Substitutions in an antibody Fv against a phage replisome organiser protein

The target is a phage replisome organiser N-terminal domain-containing protein.

Target sequence: MRLKENFFDSDEMIILENMDNGDGIIYSNILLKLYLRSLKYEGRLMFNERIPFNPQMLSTIVRHPVGVVEKALKAFVDLGLVEVME

Starting Fv, with each chain numbered sequentially: VH: EVQLVESGGGLVQPGGSLRLSCVASGLDFDFSIFSWVRQAPGKGLEWVSAIRAFGDKTYYSDSVKGRFTISRDSSMNTLYLQMDSLRVEDTAVYFCARRPVVLTFGKGPSSIYLDYWGQGTLVTVSS VL: QSVVTQPPSVSAAPGQKVTISCSGGSFDFDYYGASWYQQLPGTAPKLLIYDNDKRASGIPDRFSGSKSGTSATLDITGLQTGDEADYYCGTRGDRSGSIVFGGGTKLTVL

In silico complex, binder last:
């Protein structure tokens, strides 16, 4: 997994950042922080090899309220920026 | 401490209906995928149905599709299985089980496993 | 329907090793991963192994898993009488969100 030069120019990122009347800039900050944390586990959002991150853990890590993180995660999945492993 | 507690099992005649409940505690209910898994007496495990509260998706095995309905009430941390048009072959212990939602930026393979299980509730379908 | 095959029973003496296999021609354990469950008599199943070779929390290292192509295995070393149970493998089924279990293996410790 790698971050490309045009990462923020994709349609999905433009849509994400314009959500909630422009408050979506917070969501792109969260997305980048999560992406960087995922690099150790091949793109998976994991606390360690066994325990996946949950919204409460992510709230602490990205320093946003859990409700904001939950909304962000839903947006990421809806836009295909992040997938639920099924 | 994570707990899953099933209830609602009992004796019912073929063609009848029954509603199972599973109360979850000690986990993030909305960030979980819950499954019903059944085990007929003396037999192995059979997956029945699943629900993902995050994104609100439901899944059914072919053996129960159209007869069973999985649902949830997140405010009560409770999972339901409505079983209609019951058949003798539905006789089993029904377990509630869970796995966490795992998010990924990759497109790697999905690993599906159930990390917490309830004790089960017995459903007997008999004339 | 797709089936996952396990031997119906295995046995060995205390202190010995057993290997339980899980196979299915249509399953790719390298891609989807296998999980293993222990069911003690009269109890609910308990997760032992996920992702082919990762132990669940609290599971001793005498339980181990591995995979090869369309096969997955559970190894139990240092057998104890308390290991007498039914063992099931599981993997992703044909559709999203589904799980297929093997038929189960009864372990007897003699």
């Amino acid at each position: 997994m790698r971050l490309k030069e045009n990462f923020f120019d994709s349609d999905e990122m433009i849509i994400l950042e314009n959500m909630d009347n422009g408050d979506g800039i917070i969501y792109s900050n969260i997305l980048l922080k999560l992406y960087l944390r995922s690099l150790k586990y091949e793109g998976r959002l994991m606390f360690n090899e066994r325990i996946p991150f949950n919204p409460q853990m992510l709230s602490t890590i990205v320093r946003h309220p859990v409700g904001v993180v939950e909304k962000a995660l839903k947006a990421f999945v809806d836009l295909g920026l992040v997938e639920v492993m099924e | 401490e994570v707990q899953l507690v099933e209830s609602g099992g009992g004796l019912v005649q073929p063609g009848g209906s029954l509603r199972l409940s599973c109360v979850a505690s000690g986990l993030d209910f909305d960030f979980s995928i819950f499954s019903w898994v059944r085990q007929a007496p003396g037999k192995g495990l059979e997956w029945v149905s699943a629900i993902r509260a995050f994104g609100d998706k439901t899944y059914y095995s072919d053996s129960v599709k159209g007869r069973f309905t999985i649902s949830r009430d997140s405010s009560m941390n409770t999972l339901y299985l409505q079983m209609d048009s019951l058949r003798v072959e539905d006789t089993a212990v029904y377990f509630c089980a869970r796995r966490p939602v795992v998010l990924t930026f990759g497109k790697g393979p999905s690993s599906i496993y159930l990390d917490y299980w309830g004790q089960g509730t017995l459903v007997t379908v008999s004339s | 329907q797709s089936v996952v095959t396990q031997p119906p029973s295995v046995s060995a003496a205390p202190g010995q090793k057993v290997t339980i296999s899980c196979s299915g021609g249509s399953f790719d354990f390298d891609y989807y991963g296998a999980s293993w469950y222990q069911q003690l008599p009269g109890t609910a199943p308990k997760l032992l192994i996920y992702d082919n070779d990762k132990r669940a929390s609290g599971i001793p290292d005498r339980f181990s898993g591995s995979k090869s192509g369309t096969s997955a295995t559970l190894d139990i070393t240092g057998l104890q009488t308390g290991d007498e149970a039914d063992y099931y493998c599981g993997t992703r089924g044909d559709r999203s969100g589904s799980i297929v279990f093997g038929g189960g293996t009864k372990l007897t410790v003699l």

All structures and binding outcomes here are computed predictions rather than measurements.

1. With heavy F105W, the starting design is predicted to be matched as a binder. Heavy Phe105, in CDR-H3, sits among the target's Met1, Leu31, Leu34, Tyr35, Ser38, Leu45 and Val82, with a backbone hydrogen bond to Gly43. Tryptophan keeps most of this and adds a hydrogen bond to the target's Leu81 backbone, but loses Leu45, while heavy Phe54 leaves target Leu73. Gains and losses seem to cancel, and phenylalanine stays.

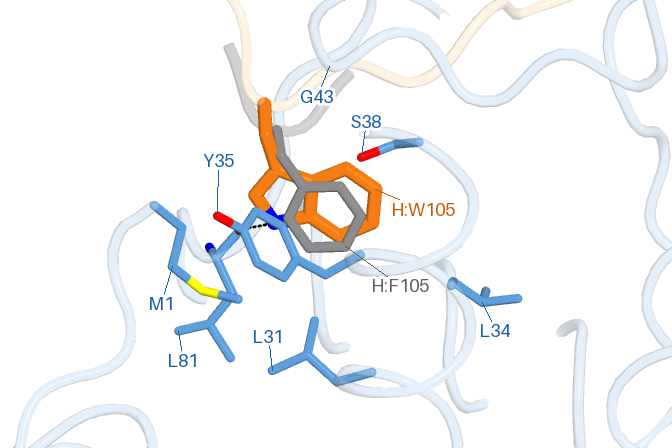
Heavy F105W, with the old side chain in gray, the new one in orange, and target residues including Leu31, Leu34, Tyr35 and Leu81 in blue. These views use one predicted model apiece and draw its polar contacts as dashes; the discussion ignores those that don't recur across predictions.

2. Where light Y50H is made, predicted affinity is preserved. This framework tyrosine only grazes the target's Arg50, and histidine does the same. With so little contact, the choice of ring probably matters little, and the substitution is not kept.

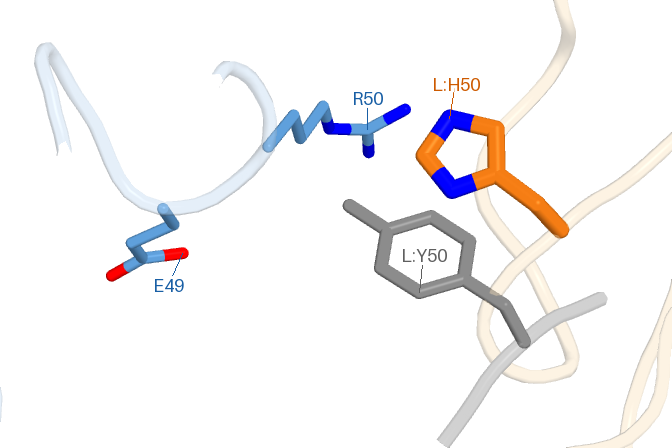
Light Y50H beside target Glu49 and Arg50.

3. The next substitution is light A56M, and the computed outcome for binding is no real change. Light Ala56, in CDR-L2, just brushes target Arg50, while the longer methionine finds no lasting contact. The backbone of neighbouring light Arg55 also loses its hydrogen bond to Arg50, apparently at little cost. Alanine stays.

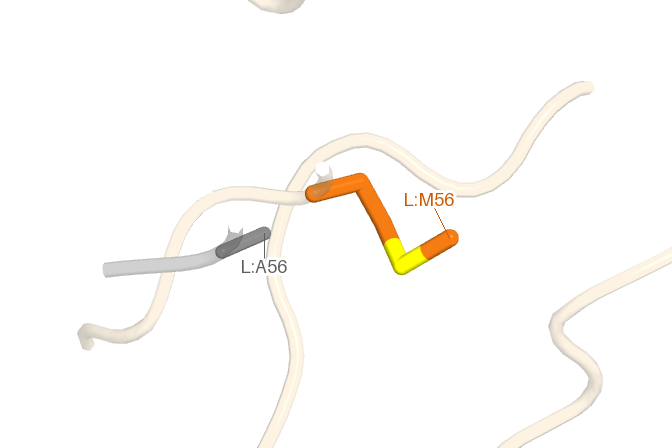
Light A56M, with no target residue near enough to be drawn.

4. Heavy R99G is predicted to make the binder inferior to the best design so far, which is still the starting one. Heavy Arg99, in CDR-H3, hydrogen-bonds to the backbone of target Met85. Glycine has no side chain to do this, and heavy Tyr59 also loses its hydrogen bond to target Glu86. The arginine probably helps hold the end of the target chain in place, and glycine may loosen the CDR loop as well.

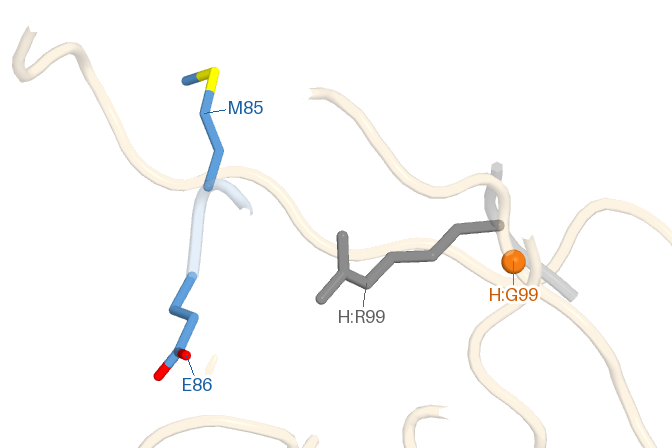
Heavy R99G with target Met85 and Glu86.

5. The model estimates that heavy V101W greatly diminishes binding. Heavy Val101, in CDR-H3, rests against the target's Val84, a snug pairing of small hydrophobic side chains. With tryptophan the complex cannot be modelled reliably, so there are no new contacts to interpret. The likeliest reading is that an indole is too large for this space.

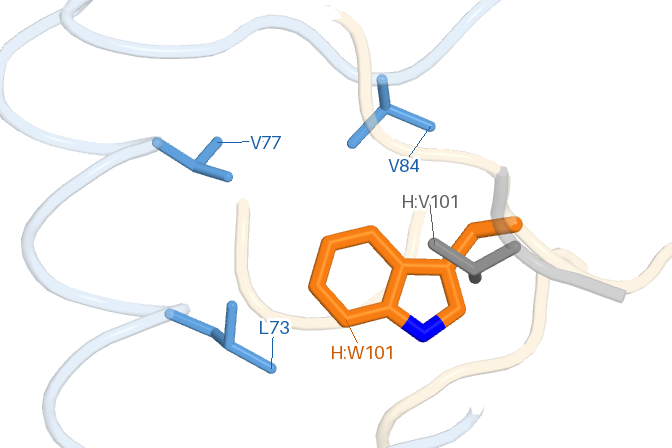
Heavy V101W with target Leu73, Val77 and Val84.

6. For the light A56F variant, the interface is predicted to bind about as before. Like methionine, phenylalanine gives up alanine's slight touch on target Arg50 and makes no stable contact of its own. Light Tyr50 picks up a hydrogen bond to the Arg50 backbone, without evident benefit. Larger hydrophobic groups seem to have nothing to grip here, so the starting design stands.

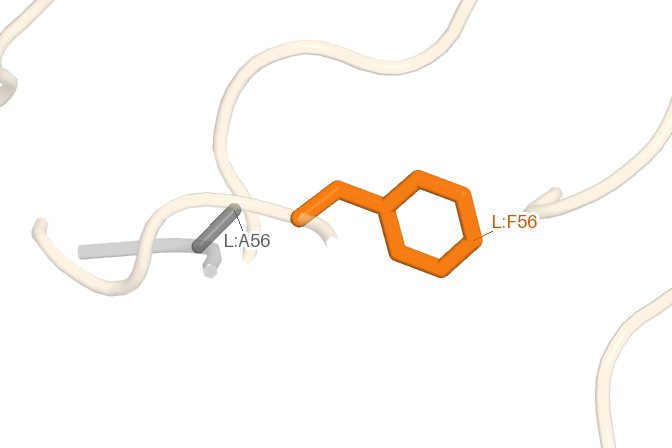
Light A56F, with no target residue within drawing range.

7. With heavy F105Y, the best design so far is again matched in predicted binding. Tyrosine keeps the phenylalanine's ring contacts and its backbone bond to target Gly43, and adds hydrogen bonding to the backbone of target Leu31 and Tyr35, both in helix. Burying a hydroxyl means stripping it of water, which may cancel what the new bonds offer. The pocket accepts each aromatic ring tried, and phenylalanine is retained.

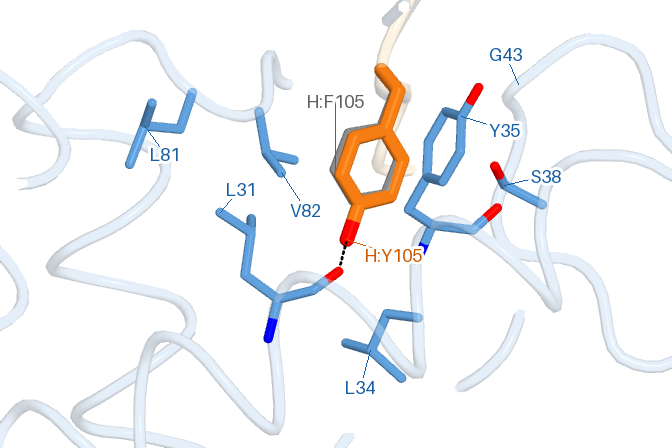
Heavy F105Y among target Leu31, Leu34, Tyr35, Ser38 and Val82.

8. Where heavy P109R is made, modelled affinity holds steady. Heavy Pro109, in CDR-H3, makes only glancing contact with target Met85, and so does arginine. The new charge finds no partner, and the loop appears to manage without proline's rigidity. The substitution is not carried forward.

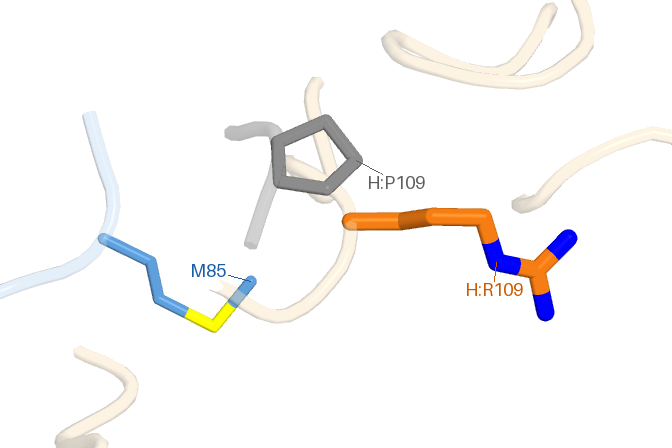
Heavy P109R near target Met85.

9. The substitution is heavy Y59A, and the predicted outcome is a decline in binding. Heavy Tyr59, in CDR-H2, hydrogen-bonds to target Glu86, which alanine cannot do. Heavy Arg52 also comes away from target Val84, and light Arg92 loses its bond to the Glu86 backbone. As in step 4, removing one side chain disturbs others, which suggests that the residues around the target's last few positions support each other.

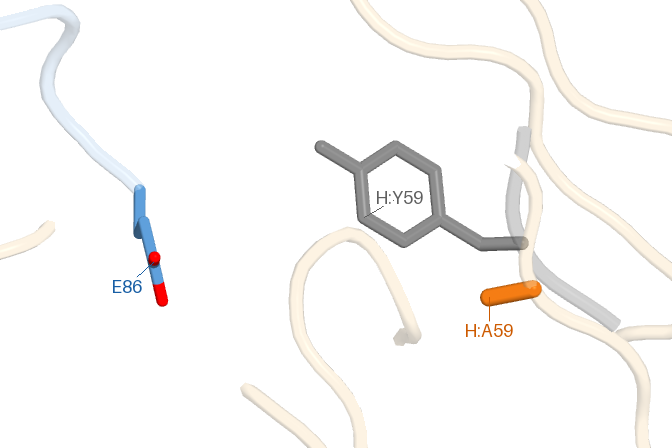
Heavy Y59A with target Glu86.

10. Heavy T104F is expected to leave the binder inferior to the best design so far. Heavy Thr104, in CDR-H3, lies against target Arg44, Glu83 and Met85, hydrogen-bonds to the Gly43 backbone, and pairs its own backbone with that of Glu83. Phenylalanine loses the Gly43 bond but keeps the rest and reaches target Val84. Elsewhere, light Ser96 settles against target Glu86, while heavy Phe54 loses Val84 and light Arg55 loses target Arg50. The ring's bulk may be disturbing the fit around it.

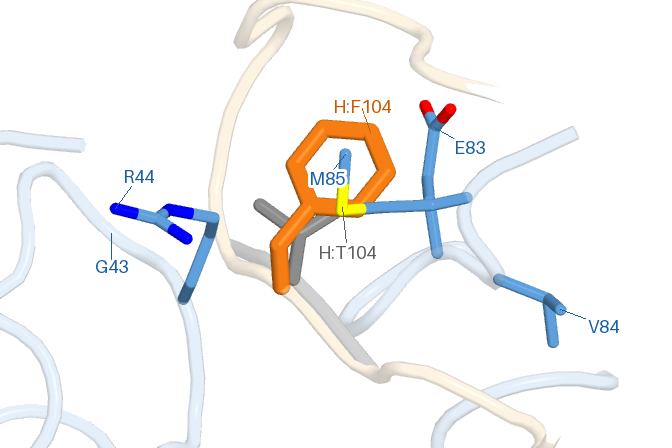
Heavy T104F with target Gly43, Arg44, Glu83, Val84 and Met85.

11. The model estimates that heavy T104A boosts binding. Alanine keeps the backbone pairing with target Glu83 and still touches Arg44 and Met85, but gives up threonine's Gly43 bond and its packing against Glu83. Lost contacts do not explain a gain, though they show that the Gly43 bond is dispensable. Taken with step 10, the result suggests that a small side chain lets the backbones sit together more comfortably. This becomes the best design so far, and Ala104 is carried forward.

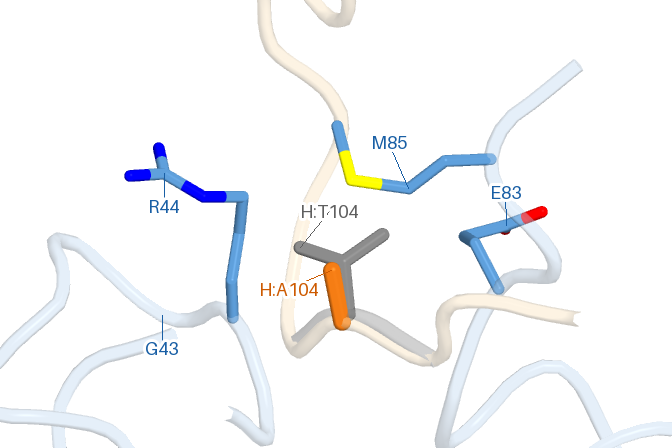
Heavy T104A with target Gly43, Arg44, Glu83 and Met85.

12. For the light R92Y variant, the interface is predicted to bind far worse. Light Arg92, in CDR-L3, hydrogen-bonds to the backbone of target Glu86. Tyrosine makes no persistent contact, and heavy Arg99 loses its bond to the target's Met85 backbone too. Glu86 is acidic and ends the modelled chain, so a long, positively charged donor probably suits it in a way that a neutral ring cannot.

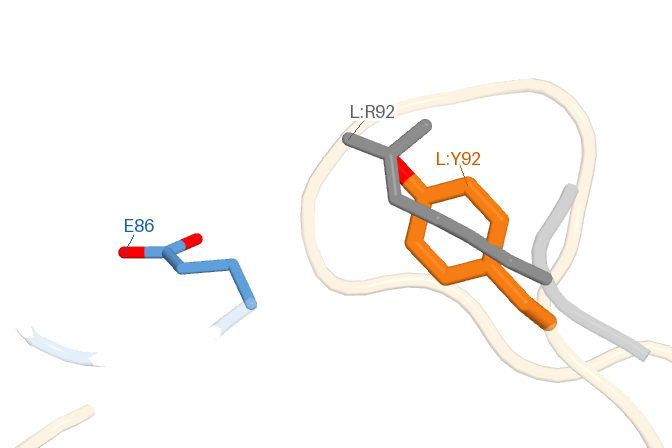
Light R92Y with target Glu86.

13. With heavy F105S, the best design so far remains much the better binder in the prediction. Serine keeps the backbone bond to target Gly43, touches Tyr35 and hydrogen-bonds to Ser38, but no longer reaches Met1, Leu31, Leu34, Leu45 or Val82. Heavy Ala104 also loses target Arg44. Since tryptophan and tyrosine are tolerated, the pocket seems to need filling with a ring, and a polar bond is poor compensation for leaving it empty.

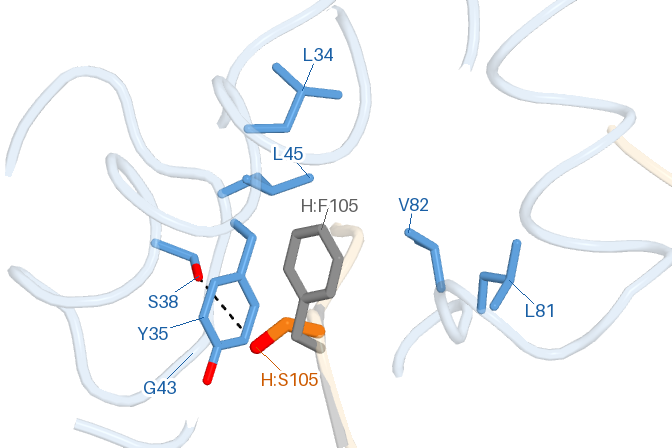
Heavy F105S with target Leu34, Tyr35, Ser38, Leu45 and Val82.

14. Where heavy L103Y is made, predicted affinity falls steeply. Heavy Leu103, in CDR-H3, nestles among the target's Leu45, Leu73, Val82 and Val84, and forms a backbone hydrogen bond with Leu45. The tyrosine variant yields no trustworthy placement on the target, so its contacts are unknown. Presumably this aliphatic site cannot take a longer, rigid side chain with a polar tip.

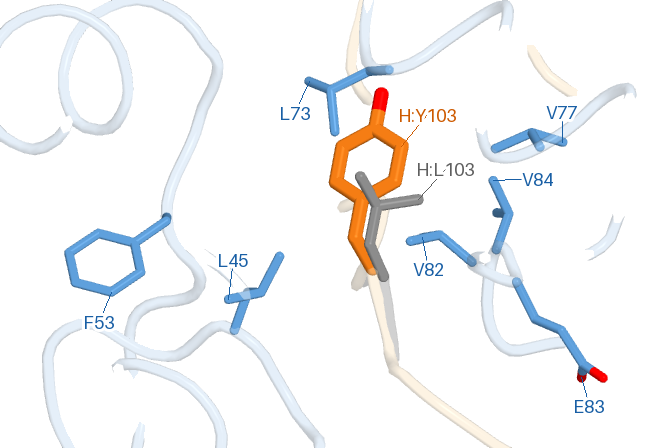
Heavy L103Y with target Leu45, Phe53, Leu73, Val82 and Val84.

15. The substitution is heavy S110V, and the computed outcome for binding is an improvement. Heavy Ser110, in CDR-H3, bonded to the target's Glu86 backbone at the start, but in the Ala104 design it simply lies against Met85. Valine keeps that contact and plausibly makes a better hydrophobic partner for methionine. Light Lys54 now meets target Arg50, light Ser96 meets Glu86, and light Gly97 forms a backbone bond with Glu86, any of which may contribute. Val110 joins Ala104 in the best design so far.

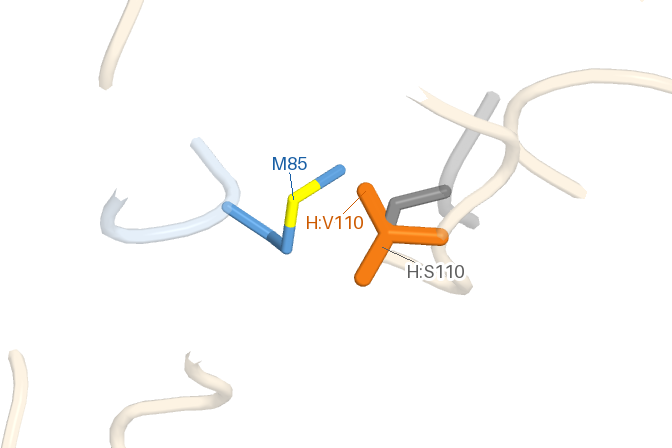
Heavy S110V against target Met85.

16. Heavy F54L is predicted to put the binder on par with the best design so far. Heavy Phe54, in CDR-H2, covers Leu73, Lys74 and Val77 on a target helix, along with Val84. Leucine retains only Lys74 and Val84. Light Tyr50 gains a bond to the target's Arg50 backbone, and light Gly97 loses its bond to Glu86. This patch appears to tolerate a smaller hydrophobic residue, but phenylalanine stays.

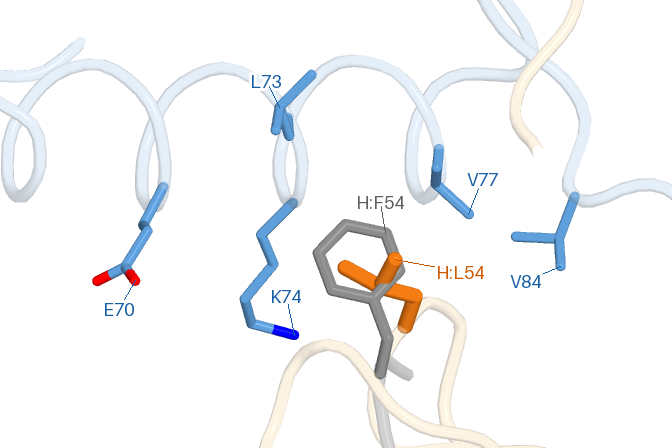
Heavy F54L with target Leu73, Lys74, Val77 and Val84.

17. The model estimates that heavy G106R leaves binding essentially unchanged. Heavy Gly106, in CDR-H3, only skims target Met1, Glu83 and Met85. Arginine lies along target Glu42 and hydrogen-bonds to its backbone, without forming a salt bridge. Heavy Val110 gains contact with target Glu86, while heavy Phe105 loses Met1 and light Gly97 loses its Glu86 bond. The exchange seems to be even, and glycine is retained.

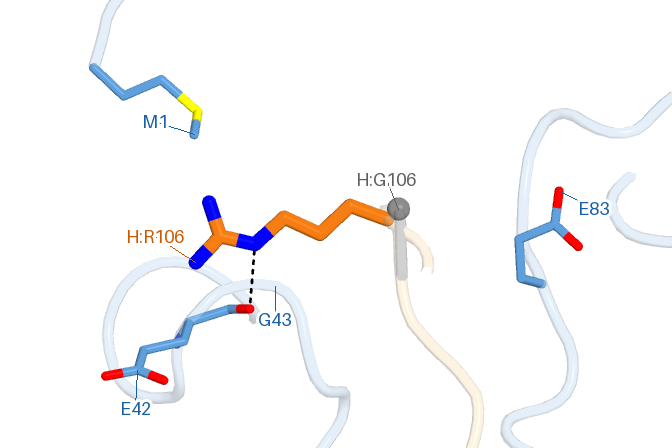
Heavy G106R with target Met1, Glu42, Gly43 and Glu83.

18. For the heavy P109E variant, the interface is predicted to bind worse. Heavy Pro109 now sits marginally against target Glu42 and Arg44, whereas glutamate brushes Met85 and Glu86. Light Ser96 gains a hydrogen bond to Glu86 and light Gly97 loses one, though that loss was tolerated in steps 16 and 17. Arginine here made no difference in the starting design, so repulsion from the target's acidic end is a likelier cause than the removal of proline. The substitution is dropped.

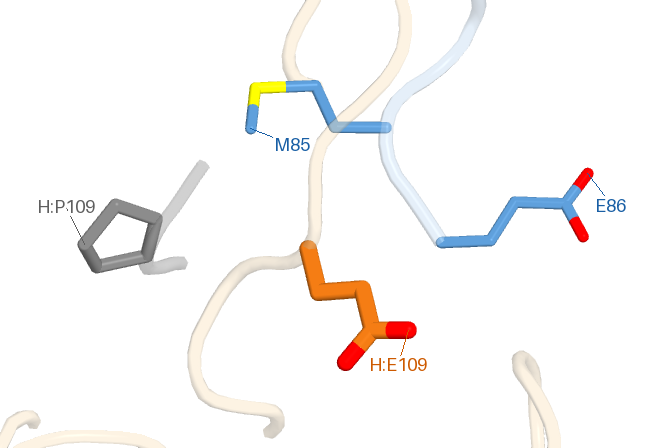
Heavy P109E near target Met85 and Glu86, with the old binder overlaid on the new pose.

The best design overall carries heavy T104A/S110V. It is predicted to bind far better than the starting design, and its interface is modelled with confidence.

Final sequence: VH: EVQLVESGGGLVQPGGSLRLSCVASGLDFDFSIFSWVRQAPGKGLEWVSAIRAFGDKTYYSDSVKGRFTISRDSSMNTLYLQMDSLRVEDTAVYFCARRPVVLAFGKGPVSIYLDYWGQGTLVTVSS VL: QSVVTQPPSVSAAPGQKVTISCSGGSFDFDYYGASWYQQLPGTAPKLLIYDNDKRASGIPDRFSGSKSGTSATLDITGLQTGDEADYYCGTRGDRSGSIVFGGGTKLTVL

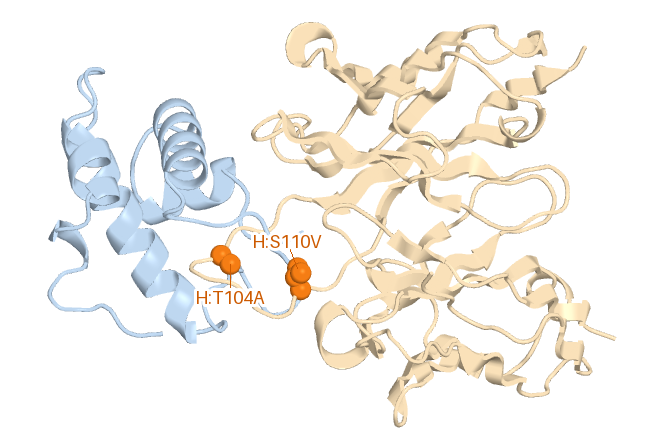
The final complex, with the target in pale blue, the binder in pale orange, and the side chains changed by heavy T104A/S110V as orange spheres.

Against this target, the predictions favor a CDR-H3 that makes backbone hydrogen bonds with the target's Gly43, Leu45, Glu83 and Met85 while fitting its side chains closely to the hydrophobic surface. Heavy 105 needs an aromatic ring for the pocket around target Leu31, Leu34 and Tyr35, with phenylalanine, tyrosine and tryptophan about equal. Heavy 101 and 103 do well as valine and leucine. Heavy 104 does best as alanine among the residues tried, and heavy 110 prefers valine to serine against target Met85.

The predictions also favor surrounding the target's Met85 and Glu86 with hydrogen-bond donors and positive charge. Heavy Arg99, heavy Tyr59 and light Arg92 should stay, alongside heavy Arg52, which forms a salt bridge with Glu86 but was never varied. This part of the interface could differ if the natural protein continues beyond Glu86.

The things to avoid are large aromatics at heavy 101, 103 and 104, a small polar residue at heavy 105, and a negative charge at heavy 109. Heavy 54 and 106 and light 50 and 56 tolerate the substitutions tried, but show no predicted gain from them.